Substitutions in a nanobody directed at a PilZ domain-containing protein

The target is a PilZ domain-containing protein from Acidobacteriota, possibly one domain of a longer chain. Its site consists of β-strands and adjoining loops, where charged side chains lie among hydrophobic ones. All structures and outcomes here are computed rather than measured, with effects on binding predicted by assessing modelled interfaces.

Target sequence: MPVKASWIDEESGKKVNVLGTTENIGESSALVNLEVLPPVGSEVKLRILEEEKTIIEVSTKVIRVERDPSKPLAALSVLVNLKKWKDVAMEAAQKWVTRHWQLNYEEEWVN

Starting nanobody sequence: EVQLVESGGGLVQAGGSLRLSCVASGITIEFLVLAWYRQPPGNERDWVATILITTPLYADSVKGRFTVSRDNAKNTLYLQMNSLEPEDTATYYCWDDDREIWGQGTLVTVSS

Folding the sequences together gives this model.
Amino acid sequence: MPVKASWIDEESGKKVNVLGTTENIGESSALVNLEVLPPVGSEVKLRILEEEKTIIEVSTKVIRVERDPSKPLAALSVLVNLKKWKDVAMEAAQKWVTRHWQLNYEEEWVN
Amino acid sequence: EVQLVESGGGLVQAGGSLRLSCVASGITIEFLVLAWYRQPPGNERDWVATILITTPLYADSVKGRFTVSRDNAKNTLYLQMNSLEPEDTATYYCWDDDREIWGQGTLVTVSS
Repeated sequence: MPVKASWIDEESGKKVNVLGTTENIGESSALVNLEVLPPVGSEVKLRILEEEKTIIEVSTKVIRVERDPSKPLAALSVLVNLKKWKDVAMEAAQKWVTRHWQLNYEEEWVN
Repeated sequence: EVQLVESGGGLVQAGGSLRLSCVASGITIEFLVLAWYRQPPGNERDWVATILITTPLYADSVKGRFTVSRDNAKNTLYLQMNSLEPEDTATYYCWDDDREIWGQGTLVTVSS
């Protein structure tokens, strides 16, 4: 799912906005591919987008980052708005299962 | 219509304290990135403090003296200013970073 991640640069106090996508969503967590990685331990406002509209926003904490230039990843732990996040995570898990079945069917058929 | 209205400014002696308020209308502040800026007389606006959803950040010049906070029930952003110095004299502005909206400002004057 498309996301927008926002955090504050500690030196300037200015907001940093970064676009990305979800790699994985858990009940209280997300693994996100971001064009620029936030500092570990920082708070990140994460917005999930659908049709370019925000469907949910949550406060998260950066647990770790993976600095692979081809696939930069941030692991986020959800802090605020967790109840609504669980609803989004459950819906996303259902869509992922459906798409995973479709992809596996296509691979078997083509192969 | 979305508006930010600051209040709580005034004249205070050095070493004193003030609490500024910024009341939002037409929008809920709960998930907004909100900030305080100040404009000293004859100078540019300087960043003072920002609060992401939970985490406050401060300019070096105000760390330990100023505290930013929000009250979602009152839809209000606060700036508690302690140990005020004459150099803190400025018009203080509330800023909604998500919509790029300024408040009208509240004047703080710190006398010697």

Numbering is sequential along each chain, not by an antibody scheme. Initially, the binder's CDR1 lies against target K15, K45, E57, V80 and N81, and its CDR2 against target I8, E10, E43, K45, S59 and V80. CDR3 forms salt bridges with target K15 and K45, and framework W47 rests on target S12 and G13. Each mutant is made from, and compared with, the best design so far, called the template.

Mutant 1. Carrying F31M, the complex is predicted to be more stable than with the starting template. This CDR1 position keeps its backbone hydrogen bond to target K45 and its contact with E57, but exchanges V80 and N81 for V58. Binder V33 also gains contact with target I8. Flexible methionine may fit these strands better than a rigid ring. F31M is carried forward.

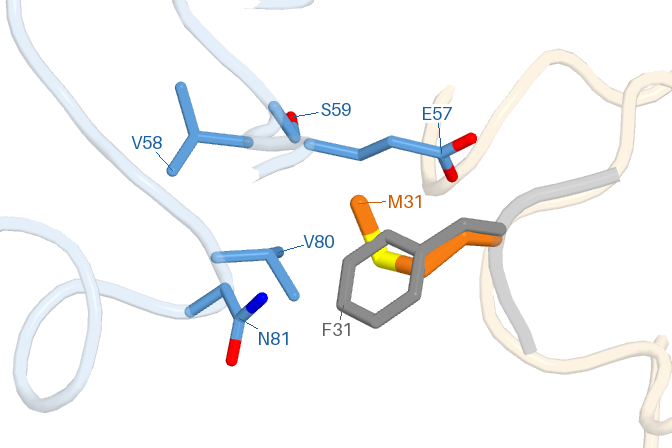
F31M near target E57, V58, V80 and N81, with the old side chain gray, the new one orange and target residues blue. Here and below, any dashes link polar atoms that lie close in one sampled model; the text goes by what most predictions agree on, which may be fewer bonds.

Mutant 2. For the T50V/T54R variant, predicted affinity stays about level with the template's. In CDR2, V50 still touches target I8 but lacks threonine's hydrogen bond to the G13 backbone. R54 loses the side-chain hydrogen bond to target E43, keeps the backbone one and reaches L79 and V80. Added packing may offset the lost bonds. Neither substitution is kept.

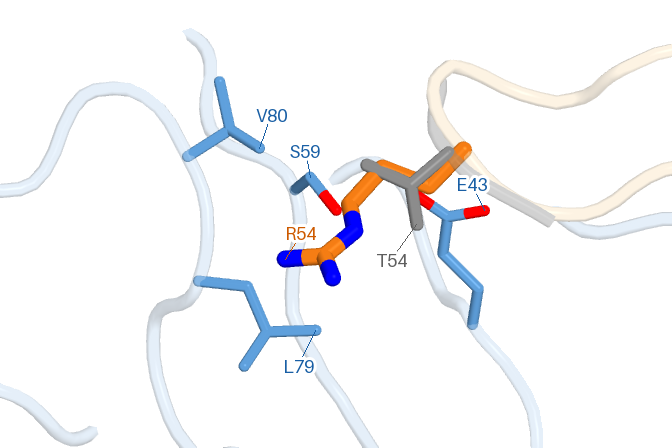
T54R beside target E43, L79 and V80.

Mutant 3. L52G with I53L is expected to make the binder far less potent than the template, and no reliable binding mode emerges. In the template, these CDR2 residues cover much of the site: L52 meets target W7, I8 and E43, and I53 meets K45, S59 and V80. Glycine removes one side chain and leucine reshapes the other, so either could be responsible.

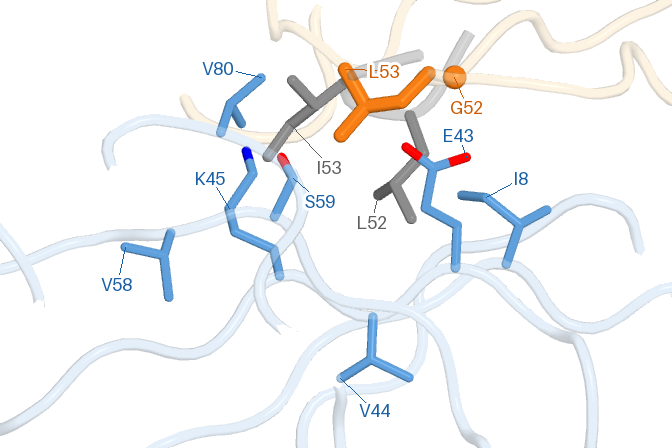
L52G and I53L among target I8, E43, K45, S59 and V80.

Mutant 4. The L32Y/L57D variant seems, by computation, to bind far more weakly than the template, and cannot be placed with confidence. Binder L32 only grazes target K45, whereas binder L57 lies against I8 and E10. Aspartate could be repelled by E10, or tyrosine could crowd CDR1, but the effects are not separated.

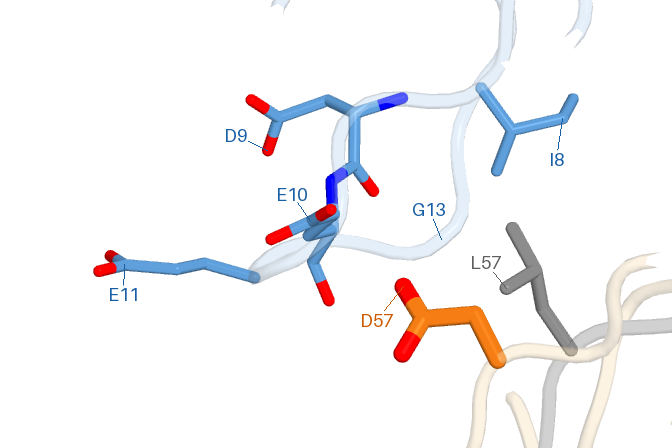
L57D near target I8, D9, E10 and E11.

Mutant 5. With T50V alone, the modelled complex is about as stable as the template's. Valine, similar in shape to threonine, stays against target I8 and replaces the hydrogen bond to G13 with simple contact, while binder V33 loses I8. The hydroxyl appears dispensable, and T54R in mutant 2 was therefore probably near neutral too. The template is unchanged.

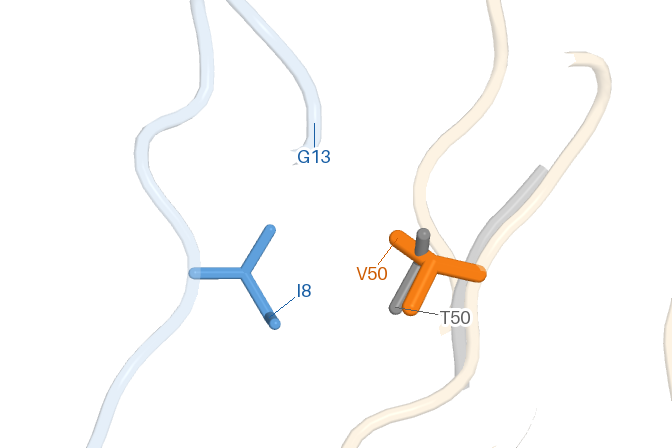
T50V next to target I8 and G13.

Mutant 6. For L57M with D98G, predicted affinity falls far below the template's, and the binding orientation becomes uncertain. Methionine alters the side chain facing target I8 and E10, while glycine removes the CDR3 carboxylate that pairs with target K15 and K45. The lost salt bridges are a plausible cause, although this pair cannot establish it.

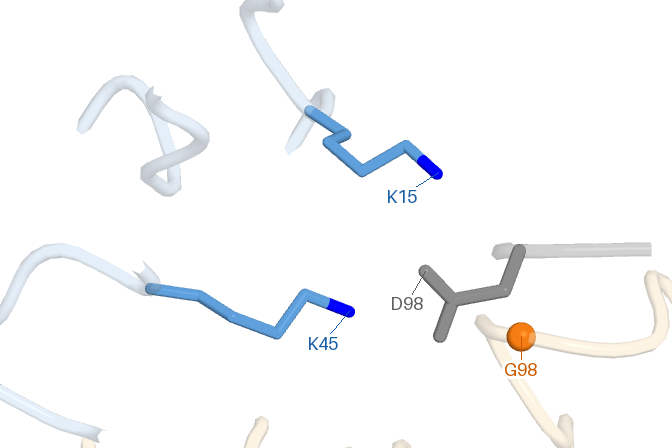
D98G opposite target K15 and K45.

Mutant 7. Together, L52F and T54Y are predicted to leave the binder far less potent than the template. F52 adds target S6, V44 and K45 to leucine's contacts, while Y54 loses the side-chain hydrogen bond to E43. Elsewhere, binder M31 gains V80, but V33 loses I8, W47 loses S12 and T50 loses its bond to G13. The rings may disturb the seating of neighbouring residues despite their broad contact.

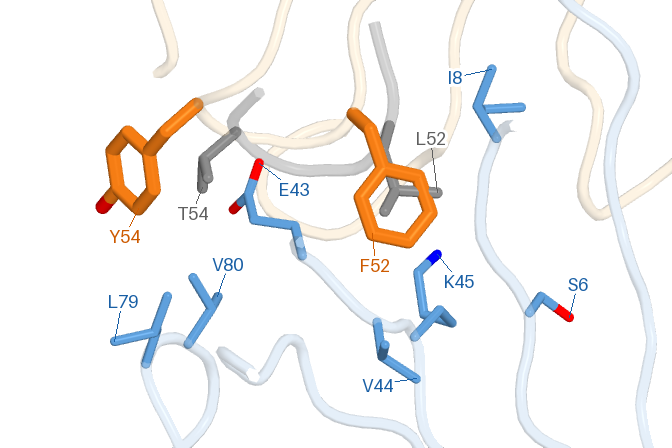
L52F and T54Y with target S6, I8, E43, V44 and K45.

Mutant 8. In the models, the T50V/L57N variant binds more strongly than the template. V50 behaves as in mutant 5, while N57 keeps contact with target I8 and gives up E10. Because T50V alone was neutral, the gain probably comes from L57N, at least alongside V50. A small, uncharged polar side chain may suit this acidic loop, although no new bond explains the result. Both substitutions enter the template.

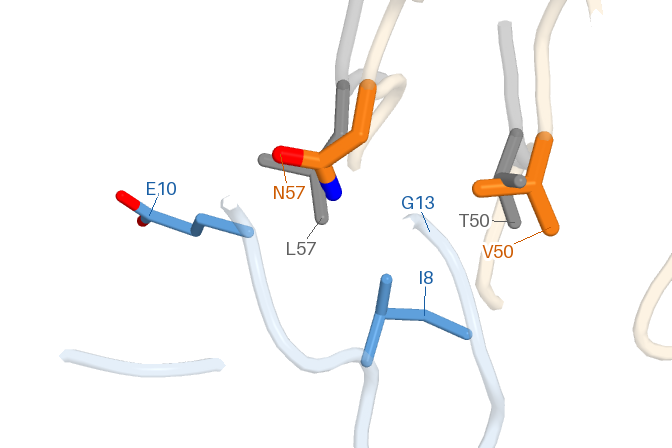
T50V and L57N beside target I8, E10 and G13.

Mutant 9. Carrying V50T and I53L, the complex is computed to be far less stable than the template's. The restored T50 hardly reaches target I8 and G13. L53 keeps S59 but trades K45 and V80 for E43, which binder L52 and T55 no longer lie against. New CDR1 contacts with target K45, S59 and V80 do not compensate. Since threonine and valine were earlier interchangeable at position 50, I53L is the likelier cause.

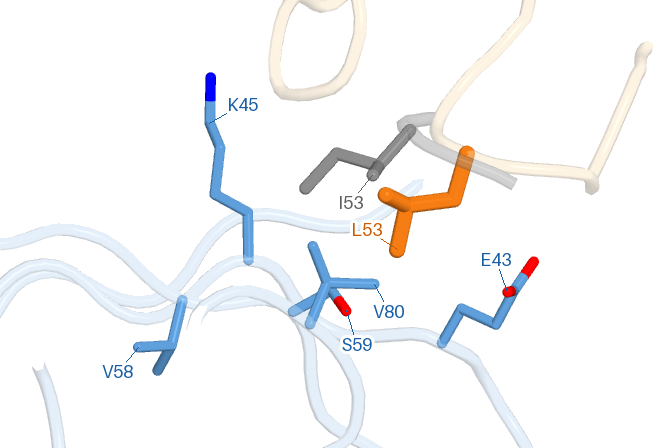
I53L among target E43, K45, S59 and V80.

Mutant 10. For the M31N variant, expected affinity drops far below the template's, with no dependable model of the complex. Binder M31 lies along target E57, V58 and N81. Asparagine could still offer a backbone hydrogen bond to K45, but is shorter and more polar. Given that phenylalanine also supports a modelled interface, this position appears to need nonpolar bulk.

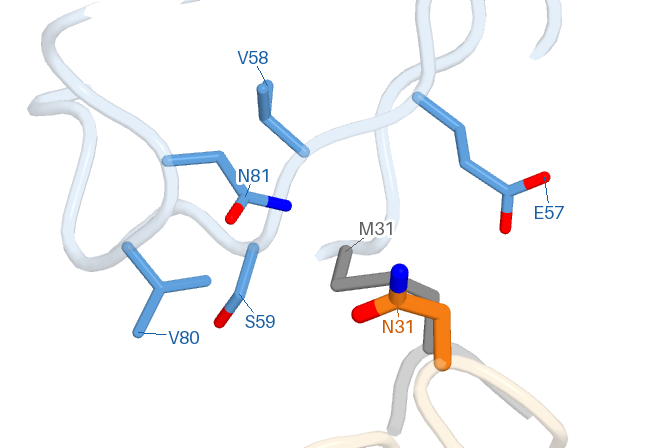
M31N facing target E57, V58 and N81.

Mutant 11. D98G alone is predicted to render the binder far less potent than the template, leaving its placement unresolved. In this template, binder D98 forms salt bridges with target K15, K45 and R47. Glycine offers these basic residues no charge and may also loosen CDR3. This substitution could by itself account for mutant 6, so the effect of L57M remains unknown.

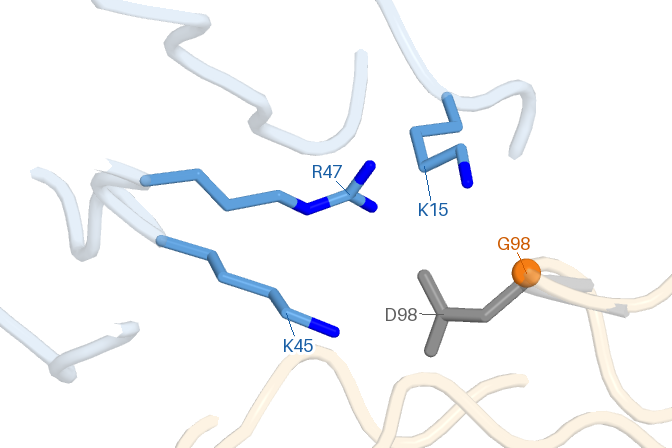
D98G, laid onto the earlier design's pose, with target K15, K45 and R47.

Mutant 12. The L52S/D97G variant appears in the calculations to bind far more weakly than the template, without settling in a clear position. Binder L52 contacts target W7, I8, E43 and V44, a surface that small, polar serine is unlikely to cover. Glycine removes binder D97's packing and salt bridge with target K15. Either loss might suffice.

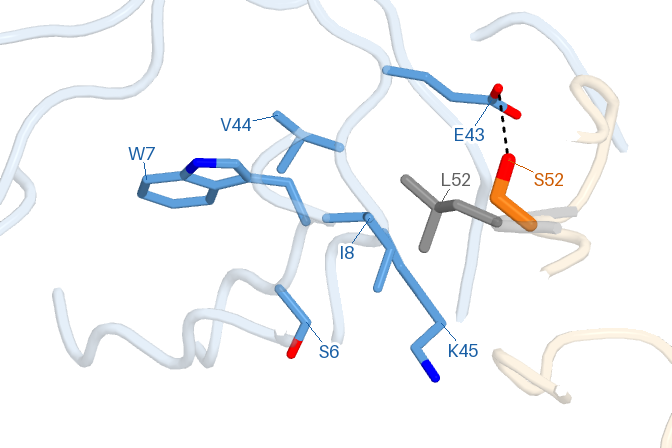
L52S near target W7, I8, E43 and V44.

Mutant 13. With I53L and D97E, the predicted complex is far less stable than the template's, and its geometry is uncertain. Both substitutions are conservative, but leucine moves the branch point facing target K45, S59 and V80, and glutamate lengthens the acid paired with K15. Because I53L also occurs in mutants 3 and 9, D97E cannot be judged separately.

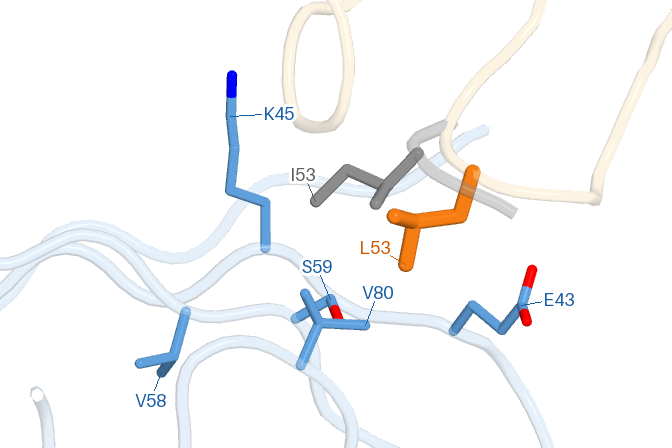
I53L with target K45, V58, S59 and V80.

Mutant 14. For the L52V variant, computed affinity falls far below the template's, and no trustworthy binding mode is found. Valine remains hydrophobic but is shorter and β-branched, and probably cannot span target W7, I8, E43 and V44 as leucine does. Together with the glycine, serine and phenylalanine mutants, this suggests a narrow requirement for size and shape.

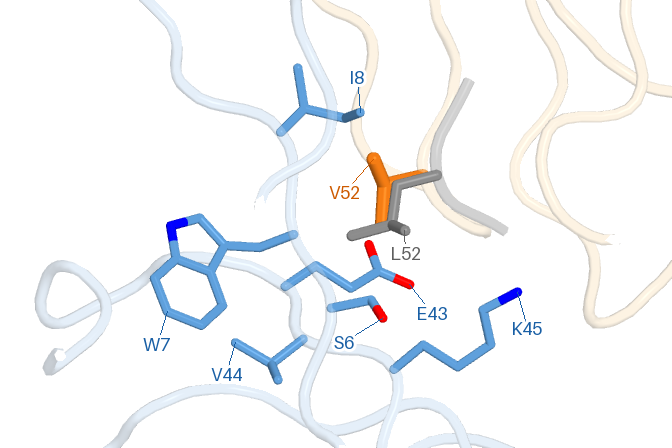
L52V beside target W7, I8, E43 and V44.

Mutant 15. I53L with T55I is expected to make the binder less potent than the template, a plain but smaller loss than in the other I53L mutants. L53 leaves target K45, keeps S59 and V80, and gains L79 and E43, including a backbone hydrogen bond to the latter. I55 retains its backbone bond to E43 but has no hydroxyl for the side-chain one, and binder T54 stops packing there. Either change could contribute.

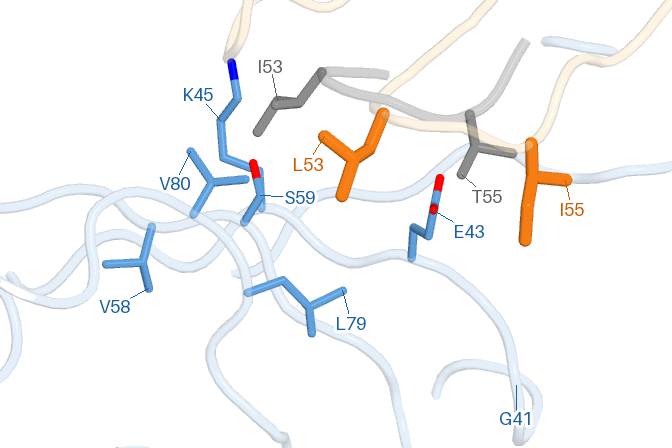
I53L and T55I around target E43, K45, S59, L79 and V80.

Mutant 16. The E30L/I53Y variant is modelled as binding far more weakly than the template, with no well-defined orientation. Binder E30 in CDR1 only brushes target V80, so little direct contact is at stake there. Tyrosine may be too large for the space I53 occupies against target K45, S59 and V80, although E30L could also matter.

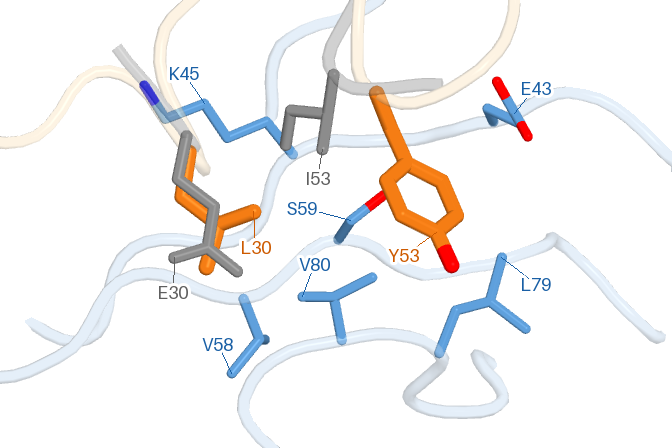
E30L and I53Y near target K45, S59 and V80.

Mutant 17. Carrying V33T and T54M, the complex is predicted to be more stable than the template's. In CDR1, T33 keeps valine's contact with target K15 and adds a hydrogen bond to K45, which binder L52 now also touches. M54 loses the side-chain hydrogen bond to target E43, retains the backbone one and extends to L79 and V80. Arginine reached the same residues without benefit, so that reach alone may not explain the gain. Neither substitution is isolated, and both are kept.

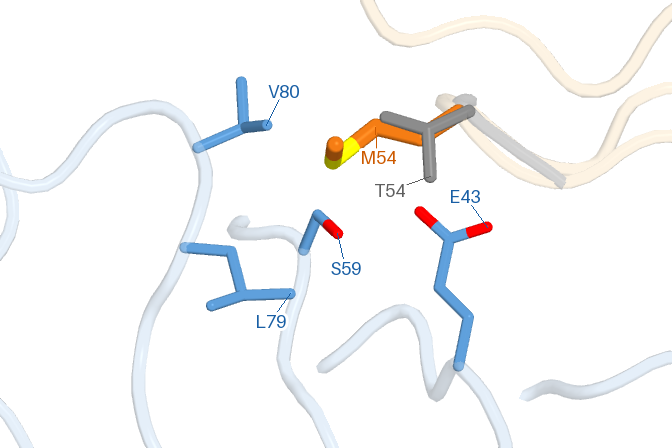
T54M beside target E43, L79 and V80.

Mutant 17 is the best design overall, combining F31M, V33T, T50V, T54M and L57N. It is predicted to bind far better than the starting nanobody, through a confidently modelled interface.

Final sequence: EVQLVESGGGLVQAGGSLRLSCVASGITIEMLTLAWYRQPPGNERDWVAVILIMTPNYADSVKGRFTVSRDNAKNTLYLQMNSLEPEDTATYYCWDDDREIWGQGTLVTVSS

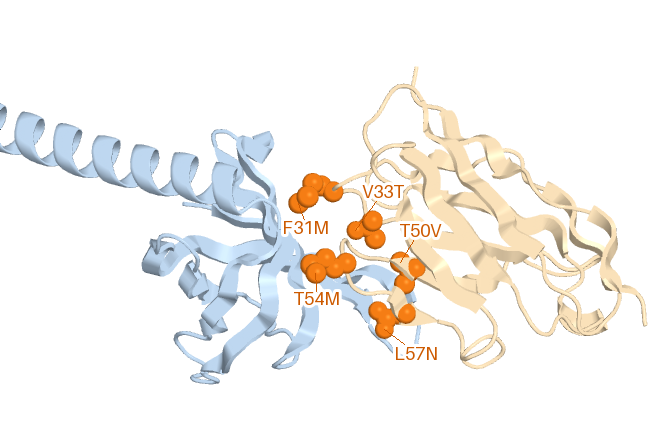
The final complex, with the target pale blue, the binder pale orange and side chains that differ from the start as orange spheres.

For this target, the predictions favor a binder with a close hydrophobic fit to the strands and acidic side chains facing the basic patch. The clearest preferences are methionine at binder position 31, against target E57 and V58; leucine at 52, across target W7, I8 and V44; and aspartate at 98, paired with target K15, K45 and R47. Binder I53, against target K45 and S59, and D97, paired with K15, also appear worth keeping, although they change only in combinations.

Around this core, the models favor backbone hydrogen bonds from binder positions 54 and 55 to target E43, the T33/M54 pair, and uncharged, polar N57 beside target I8. Binder position 50 accepts threonine or valine, with valine retained alongside N57. The predictions disfavor a short polar residue at 31, a smaller one at 52 and loss of the acid at 98. Less certainly, they also disfavor aromatic rings at 52 to 54, leucine at 53 and an acid at 57.